Side-chain replacements in a minibinder against a PPPDE domain

The target is a PPPDE domain-containing protein from Herpotrichiellaceae.

Target sequence: MAMMTVYEVQYTRLPAFHAAIYIQRDEAGGLLYHAVGSGVAGFQYEACATKRPQKTRSFYRMWPKGRVAVQDLPRVDLICQEVPVPRVQMVSGVHIQRDCRHWVYEALKDLRAAGVLQEISQKQ

Starting binder sequence: DDDDDDEEVDYTDEEVQNPEIMYNLLFRGRRRMNRARRRRLRKARRAGGGSAAGRATIAIINLYHRQFNRMFRANMAEVKQKMAERRAAQQ

Predicted structure:
């Protein structure tokens, strides 16, 4: 049974930080799923190939969030496509705009609910 | 300009799960964001920080910095928890 580890990854990316879902495929890297852009310019969903995040200059941190079976990999992109990207909303200095981290939280939640993202085995 | 080469990192998958390395990565990220914030504030002030547009730009920079600091504190709390768990496991 071939399983891939799913991570949340954060990068230091101006003007703030950036968060994404990363799935490790091989030694060279894997796939990144994220809402790209900013609260000012707006966000768009993107899925792309990437090298291992810890080898990038802007790398900040990564966490394992679960595992996904190889046969379920196409469903990750399909489910992530349906997660609404954050909308631009400016509240006179009092509120935080929703951003790519909120998108990651909702995407992981939907992936778990669909049975695509499975808990890390050490919890069993 | 860009953050193209502020010391390339090259950690293994195991190292990035080590709480002590995570601790250092969080502070590295904070130093990087603090430097970037200072540069952006200087640029905004030189471009007319007393104007309405300049004040709005400064407010946005500070808003994003507050957002980053909340994230930093949450991440640090998690790392400290993992350090405590590791110490308990060694007893």
């Amino acid at each position: 049974m071939a399983m891939m580890t799913v991570y949340e990854v954060q990068y230091t990316r101006l003007p703030a930080f950036h968060a994404a879902i990363y799935i490790q495929r091989d030694e060279a890297g894997g796939l990144l799923y994220h809402a790209v852009g900013s609260g000012v310019a707006g966000f768009q969903y993107e899925a792309c190939a990437t090298k291992r995040p810890q080898k990038t200059r802007s790398f900040y941190r990564m966490w394992p969030k679960g595992r996904v079976a190889v046969q379920d990999l196409p469903r990750v992109d399909l489910i992530c496509q349906e997660v609404p990207v954050p909308r631009v909303q400016m509240v006179s200095g009092v509120h935080i705009q929703r951003d790519c981290r909120h998108w990651v939280y909702e995407a992981l939640k939907d992936l778990r609910a669909a049975g695509v993202l499975q808990e890390i085995s050490q919890k069993q | 300009d860009d953050d193209d080469d502020d010391e390339e990192v090259d950690y293994t998958d195991e190292e990035v799960q080590n709480p002590e390395i995570m601790y250092n990565l969080l502070f590295r990220g904070r130093r990087r964001m603090n430097r970037a914030r200072r540069r952006r504030l200087r640029k905004a002030r030189r471009a007319g920080g007393g104007s309405a547009a300049g004040r709005a730009t400064i407010a946005i920079i500070n808003l994003y910095h507050r957002q980053f600091n909340r994230m930093f504190r949450a991440n640090m709390a998690e790392v400290k928890q993992k350090m405590a768990e590791r110490r308990a496991a060694q007893q």

All structures and effects here are computed rather than measured, each effect coming from a comparison of predicted interfaces.

Following R28Y in the first trial, predicted binding is reduced relative to the parent sequence, meaning the best design so far. Arg28, in binder helix 2, hydrogen bonds to the backbone of target Arg57 and Phe59. The tyrosine variant cannot be placed on the target with confidence. Arginine's long reach and multiple hydrogen bond donors probably suit this loop better than a rigid ring does.

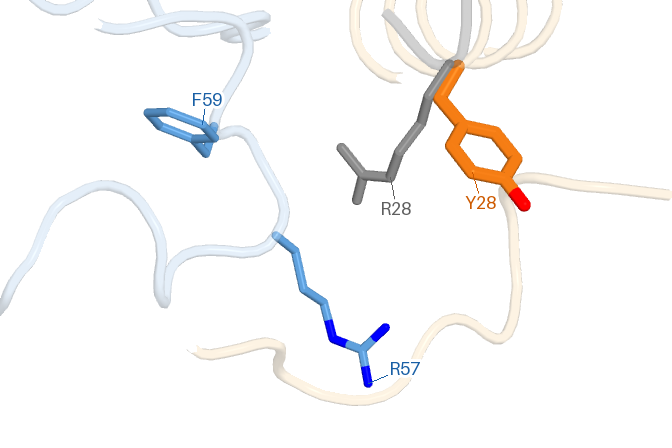
R28Y beside target Arg57 and Phe59, with the old side chain in gray, the new one in orange and target residues in blue. Each close-up shows one of several predicted models, with close polar atoms joined by dashes; the description keeps to bonds found in a majority of the models.

The predicted interface for D3Y/V9D is about as good as that of the parent sequence, which is retained. In binder helix 1, Asp3 grazes target Arg57, and Tyr3 only brushes Leu14 and Arg57. Loop residue Val9 rests against target Lys55, whereas Asp9 hardly reaches Gln54. Both positions look peripheral, although opposing effects could be cancelling.

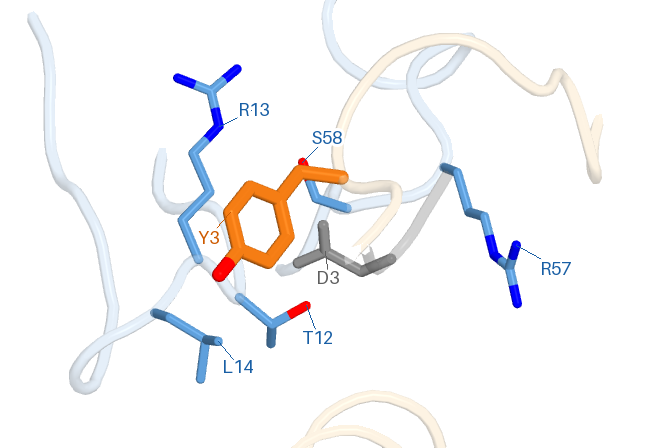
D3Y with target Thr12, Arg13, Leu14, Arg57 and Ser58.

Once R37Y is made, the modelled interaction is strengthened, and this variant becomes the parent sequence. Neither side chain at this helix 2 position touches the target consistently. Elsewhere, binder Gln67 settles against target Phe17, and binder Phe68 shifts from Phe17 to Ala16. The gain may be indirect, as no contact of Tyr37 explains it.

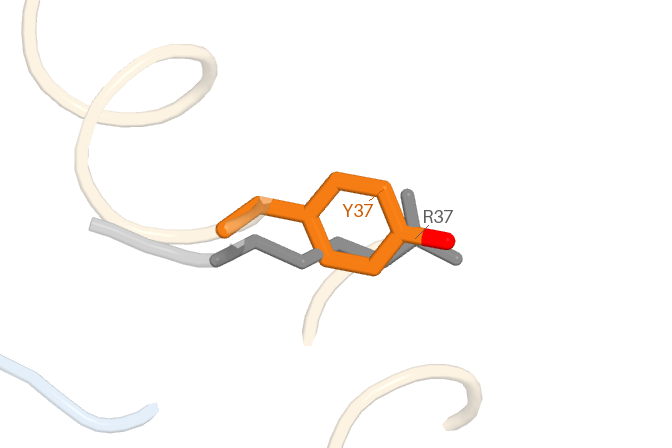
R37Y, with no target residue near enough to be drawn.

In predicted binding, the R28Y/L63I variant is severely impaired. Tyr28 has no lasting contact in place of the arginine's backbone hydrogen bonds. In binder helix 3, Leu63 lies against target Val91 and Ile96, while Ile63 keeps only Ile96. The earlier result for R28Y alone makes it a likely contributor, but L63I may add to the cost.

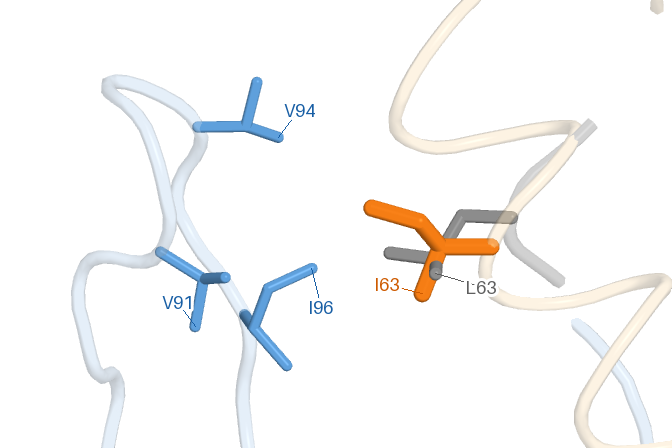
L63I with target Val91, Val94 and Ile96.

Following V9E/K82Q, binding is predicted to weaken. Binder Val9, which in this parent sequence leans on target Phe59, gives way to a glutamate that skims Gln54. Lysine and glutamine at helix 3 position 82 both make only marginal contact with target Arg61. Binder Arg28, Arg32 and Gln67 each lose a hydrogen bond. Lost nonpolar packing could matter, but V9D was tolerated alongside D3Y, so the cause is uncertain.

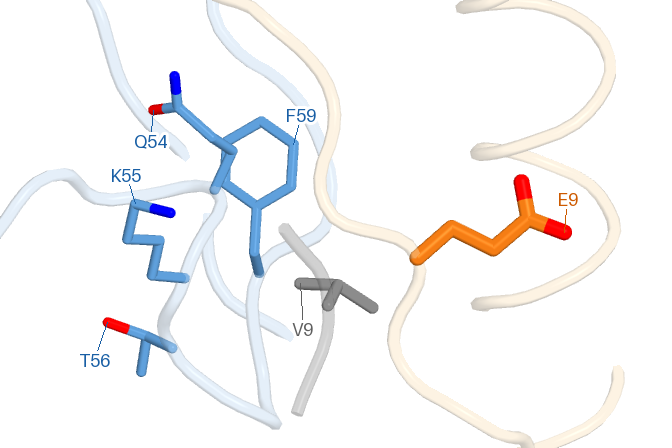
V9E with target Gln54, Lys55, Thr56 and Phe59.

The modelled interface for Y64Q is much poorer than that of the parent sequence. Tyr64, in binder helix 3, covers target Pro15, Ala16 and Ile96, and with glutamine there the model finds no reliable binding arrangement. A smaller, polar side chain presumably removes nonpolar packing on which this particular parent sequence depends.

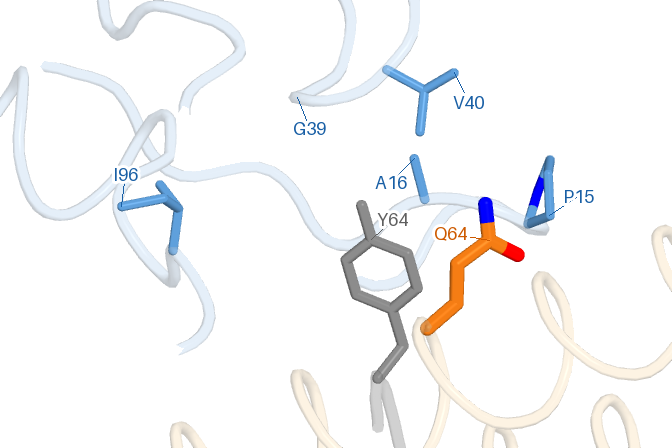
Y64Q with target Pro15, Ala16, Gly39, Val40 and Ile96.

Once L26F/Y64Q is made, the predicted interaction is strengthened, and both replacements enter the parent sequence. Phe26, in binder helix 2, sits against target Tyr60 and Arg61 as the leucine did, while Gln64 gives up the tyrosine's packing and just reaches target Gln97. The backbone of binder Tyr11 gains hydrogen bonds to target Arg52 and Gln54, and binder Gln17 gains one to the backbone of target Met62.

Because Y64Q alone fared so poorly in the same background, the recovery can be assigned to L26F. Its broad ring may fit Tyr60 and Arg61 well enough to make the packing at binder position 64 dispensable. Whether Gln64 itself helps is unresolved.

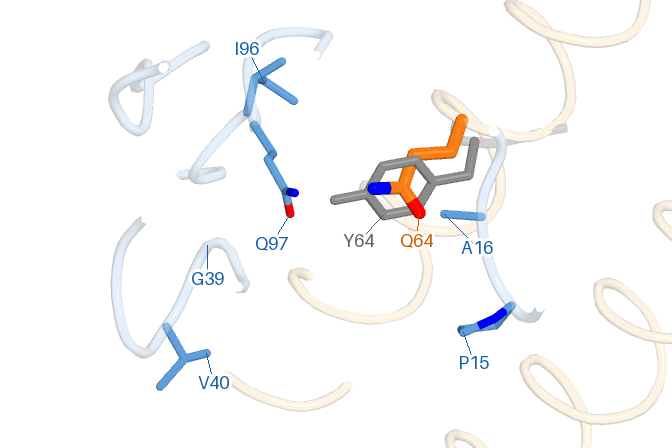
Y64Q with target Pro15, Ala16, Gly39, Val40, Ile96 and Gln97.

As for expected binding, the D6E/L25V variant is impaired. In binder helix 1, Asp6 scarcely meets target Arg57, whereas the longer Glu6 forms a salt bridge with it. In helix 2, Leu25 packs against target Phe59, but Val25 contacts Tyr60 instead. Binder Tyr11 rearranges its hydrogen bonds, and Gln17 loses its bond to target Met62. The added salt bridge apparently does not offset these shifts.

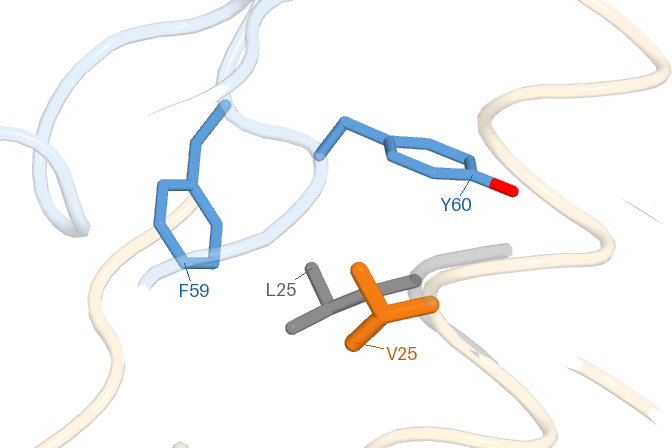
L25V with target Phe59 and Tyr60.

Following Y11A, predicted binding is sharply reduced. This binder loop residue uses its backbone to hydrogen bond to target Arg52 and Gln54, and alanine keeps only the Gln54 bond. The link from binder Gln17 to target Met62 also disappears. The ring may help hold the loop in shape, which would explain why removing it disturbs backbone contacts.

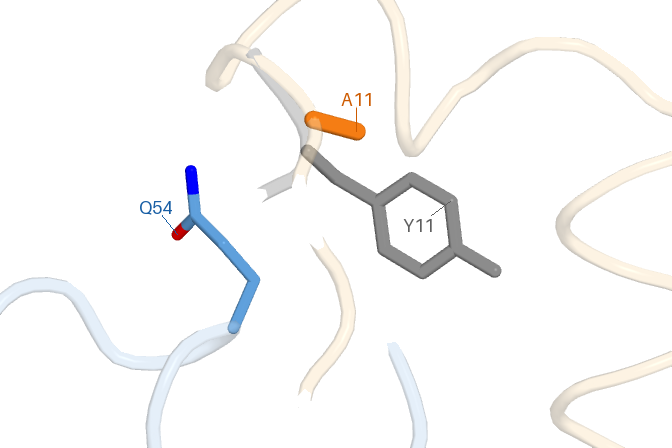
Y11A with target Gln54.

The computed interface for R32W falls far below that of the parent sequence. Arg32, in binder helix 2, hydrogen bonds to both the side chain and backbone of target Thr12 and lies against Ser58. Trp32 packs against target Thr12 and Arg13 without those bonds, and binder Arg40 loses its bond to the backbone of target Pro15. This polar spot seems to prefer a flexible donor to a bulky ring.

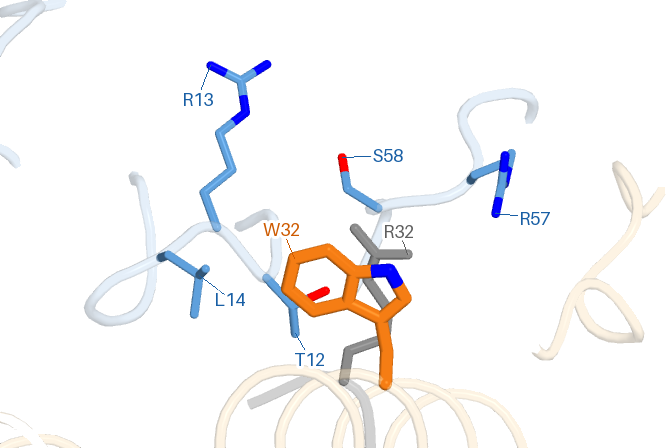
R32W with target Thr12, Arg13, Leu14, Arg57 and Ser58.

Once M22F/A36M is made, the modelled interaction is badly undermined. Both positions are in binder helix 2. Phe22 presses on target Arg61, which Met22 only grazed, and Met36 contacts target Arg13 and Leu14 where Ala36 met Leu14 and Pro15. Neighbouring binder residues gain packing, but Arg32 and Arg40 lose hydrogen bonds to the target backbone. The extra bulk may displace the helix, though neither replacement is tested alone.

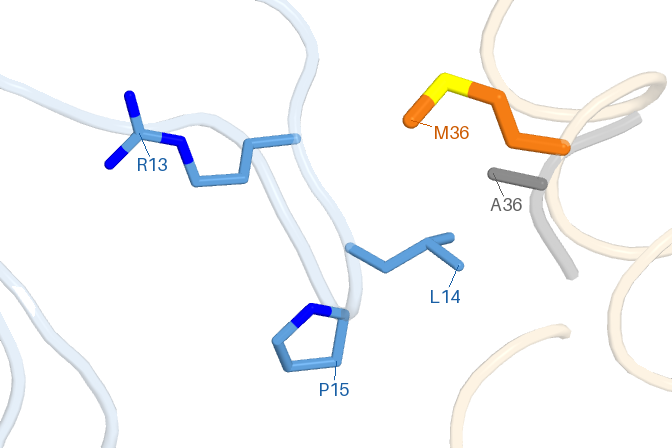
A36M with target Arg13, Leu14 and Pro15.

By prediction, the D3L/R28H variant is greatly impaired in binding. Binder Asp3 has only a glancing contact with target Leu14, and Leu3 has no stable partner. His28 also lacks one, giving up the arginine's hydrogen bond to the backbone of target Phe59. Histidine is probably too short to reach, and the tyrosine results also point to position 28, although D3L may contribute.

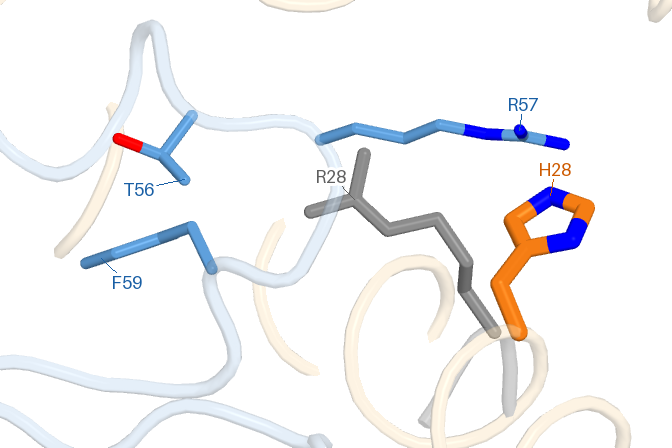
R28H with target Thr56, Arg57 and Phe59.

Following D1I/D10E, predicted binding is essentially unaltered, and the parent sequence stays. At the binder's N-terminus, Ile1 rests on target Arg13, whereas Asp1 brushed Leu14 and Arg57. Loop residue Asp10 skirts target Arg52 and Lys55, and Glu10 makes no regular contact. These loose contacts appear to count for little.

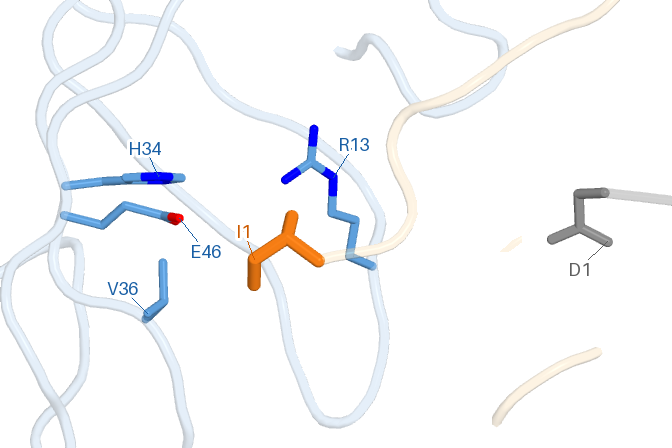
D1I with target Arg13, His34, Val36 and Glu46, the old binder being laid onto the new pose.

The predicted interface for D6E/F26N is far weaker than that of the parent sequence. The variant has no dependable placement, so neither new side chain can be assigned contacts. Binder Asp6 was only at the fringe of target Arg57, while Phe26 covered Tyr60 and Arg61. Small, polar asparagine is unlikely to reproduce that packing, but D6E has now appeared in two unfavorable pairs and cannot be excluded.

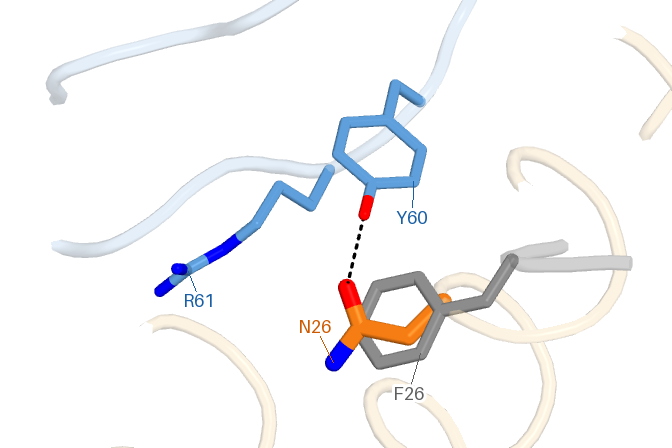
F26N with target Tyr60 and Arg61.

Once D13S/N75D is made, the computed interaction is strengthened, and the pair is carried into the parent sequence. In the binder loop, Ser13 keeps the aspartate's hydrogen bond to target Gln54 and its packing on Met62, and adds contact with Tyr7 and a hydrogen bond to Gln24. In helix 3, Asp75 retains the asparagine's packing and hydrogen bond with target Tyr60 and adds a salt bridge to Arg61.

Binder Met33 and Tyr37 also gain packing around target Leu14, while Arg32 and Arg40 lose hydrogen bonds to the target backbone. Each replacement extends existing contacts, so either or both could be responsible. Similar neighbouring shifts accompanied M22F/A36M, so those shifts alone explain neither outcome.

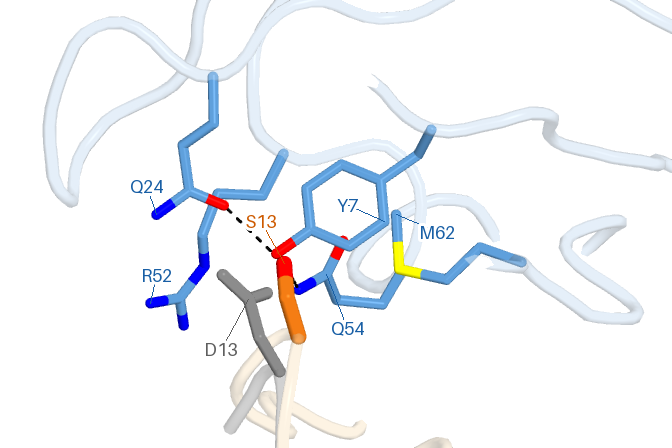
D13S with target Tyr7, Gln24, Arg52, Gln54 and Met62.

In modelled binding, the Q17F/F26Y variant is heavily impaired. Binder loop residue 17 trades a hydrogen bond to the backbone of target Met62 for packing on Tyr7, Met62 and Pro64, and binder Ser13 loses contact with Tyr7. Tyr26 keeps the phenylalanine's partners, target Tyr60 and Arg61. The lost bond, crowding in the loop or a poorly accommodated hydroxyl could each account for the drop.

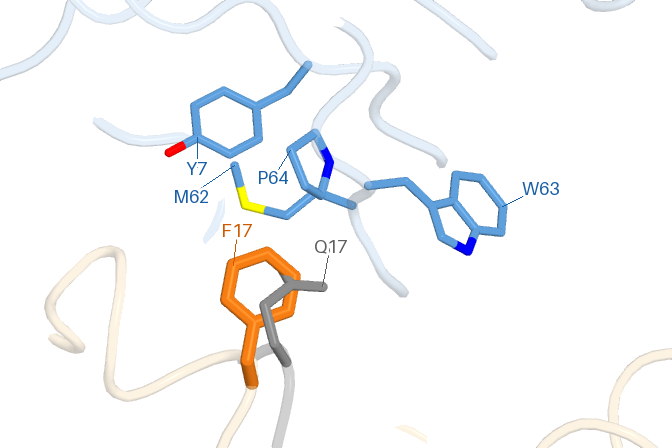
Q17F with target Tyr7, Met62, Trp63 and Pro64.

Following F26W/R32L, expected binding is greatly reduced, and the model cannot settle on a trustworthy complex. Binder Phe26 had packed on target Tyr60 and Arg61, and binder Arg32 on Arg57 and Ser58. Leucine removes a positive charge close to target Arg57, yet the pair shows no benefit. Tryptophan may be too large, or leucine too short and nonpolar.

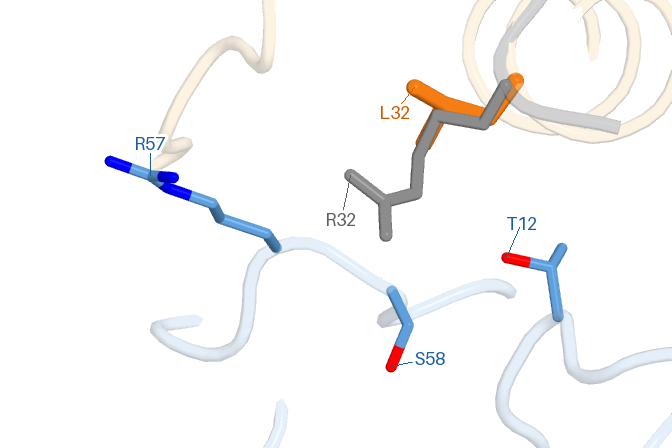
R32L with target Thr12, Arg57 and Ser58.

The best design overall carries D13S/L26F/R37Y/Y64Q/N75D. It is predicted to bind far better than the starting design, with a confidently modelled interface.

Final binder sequence: DDDDDDEEVDYTSEEVQNPEIMYNLFFRGRRRMNRAYRRRLRKARRAGGGSAAGRATIAIINLQHRQFNRMFRADMAEVKQKMAERRAAQQ

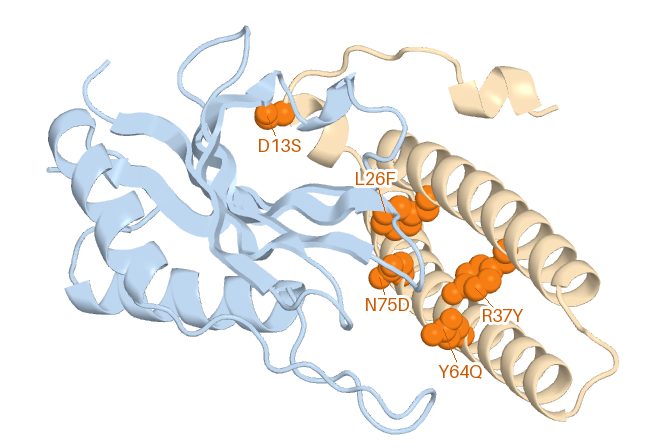
The whole final complex, with the target in pale blue, the binder in pale orange and side chains that differ from the start as orange spheres.

The predictions favor a binder that engages the target from Gln54 to Met62 while also covering Thr12 to Phe17. Against target Tyr60 and Arg61, they favor phenylalanine at binder position 26, with acidic Asp75 and Glu78 pairing with Arg61. They favor arginine at binder position 28, to reach the backbone of target Arg57 and Phe59, and at position 32, despite the like charge nearby. In the binder loop, the preferred arrangement has aromatic Tyr11, a small polar residue at 13 near target Gln24 and Gln54, and Gln17 bonding to the backbone of target Met62. The support for Ser13, Gln17 and Asp75 comes only from paired replacements.

Nonpolar packing completes the modelled interface. Binder Val16 and Leu25 meet target Phe59, binder Met33, Ala36 and Tyr37 gather around target Leu14, and binder Phe68 and Met71 cover target Ala16 and Phe17. Binder positions 1, 3 and 10 appear more forgiving.

The predictions argue against rings in place of binder Arg28 or Arg32, trimming Tyr11 to alanine, and introducing Gln64 without Phe26. Less certainly, they disfavor asparagine, tyrosine or tryptophan at binder position 26 and added bulk at 17, 22 or 36. Extra contacts tend to be favored when they preserve the hydrogen bonds and packing that a position already provides.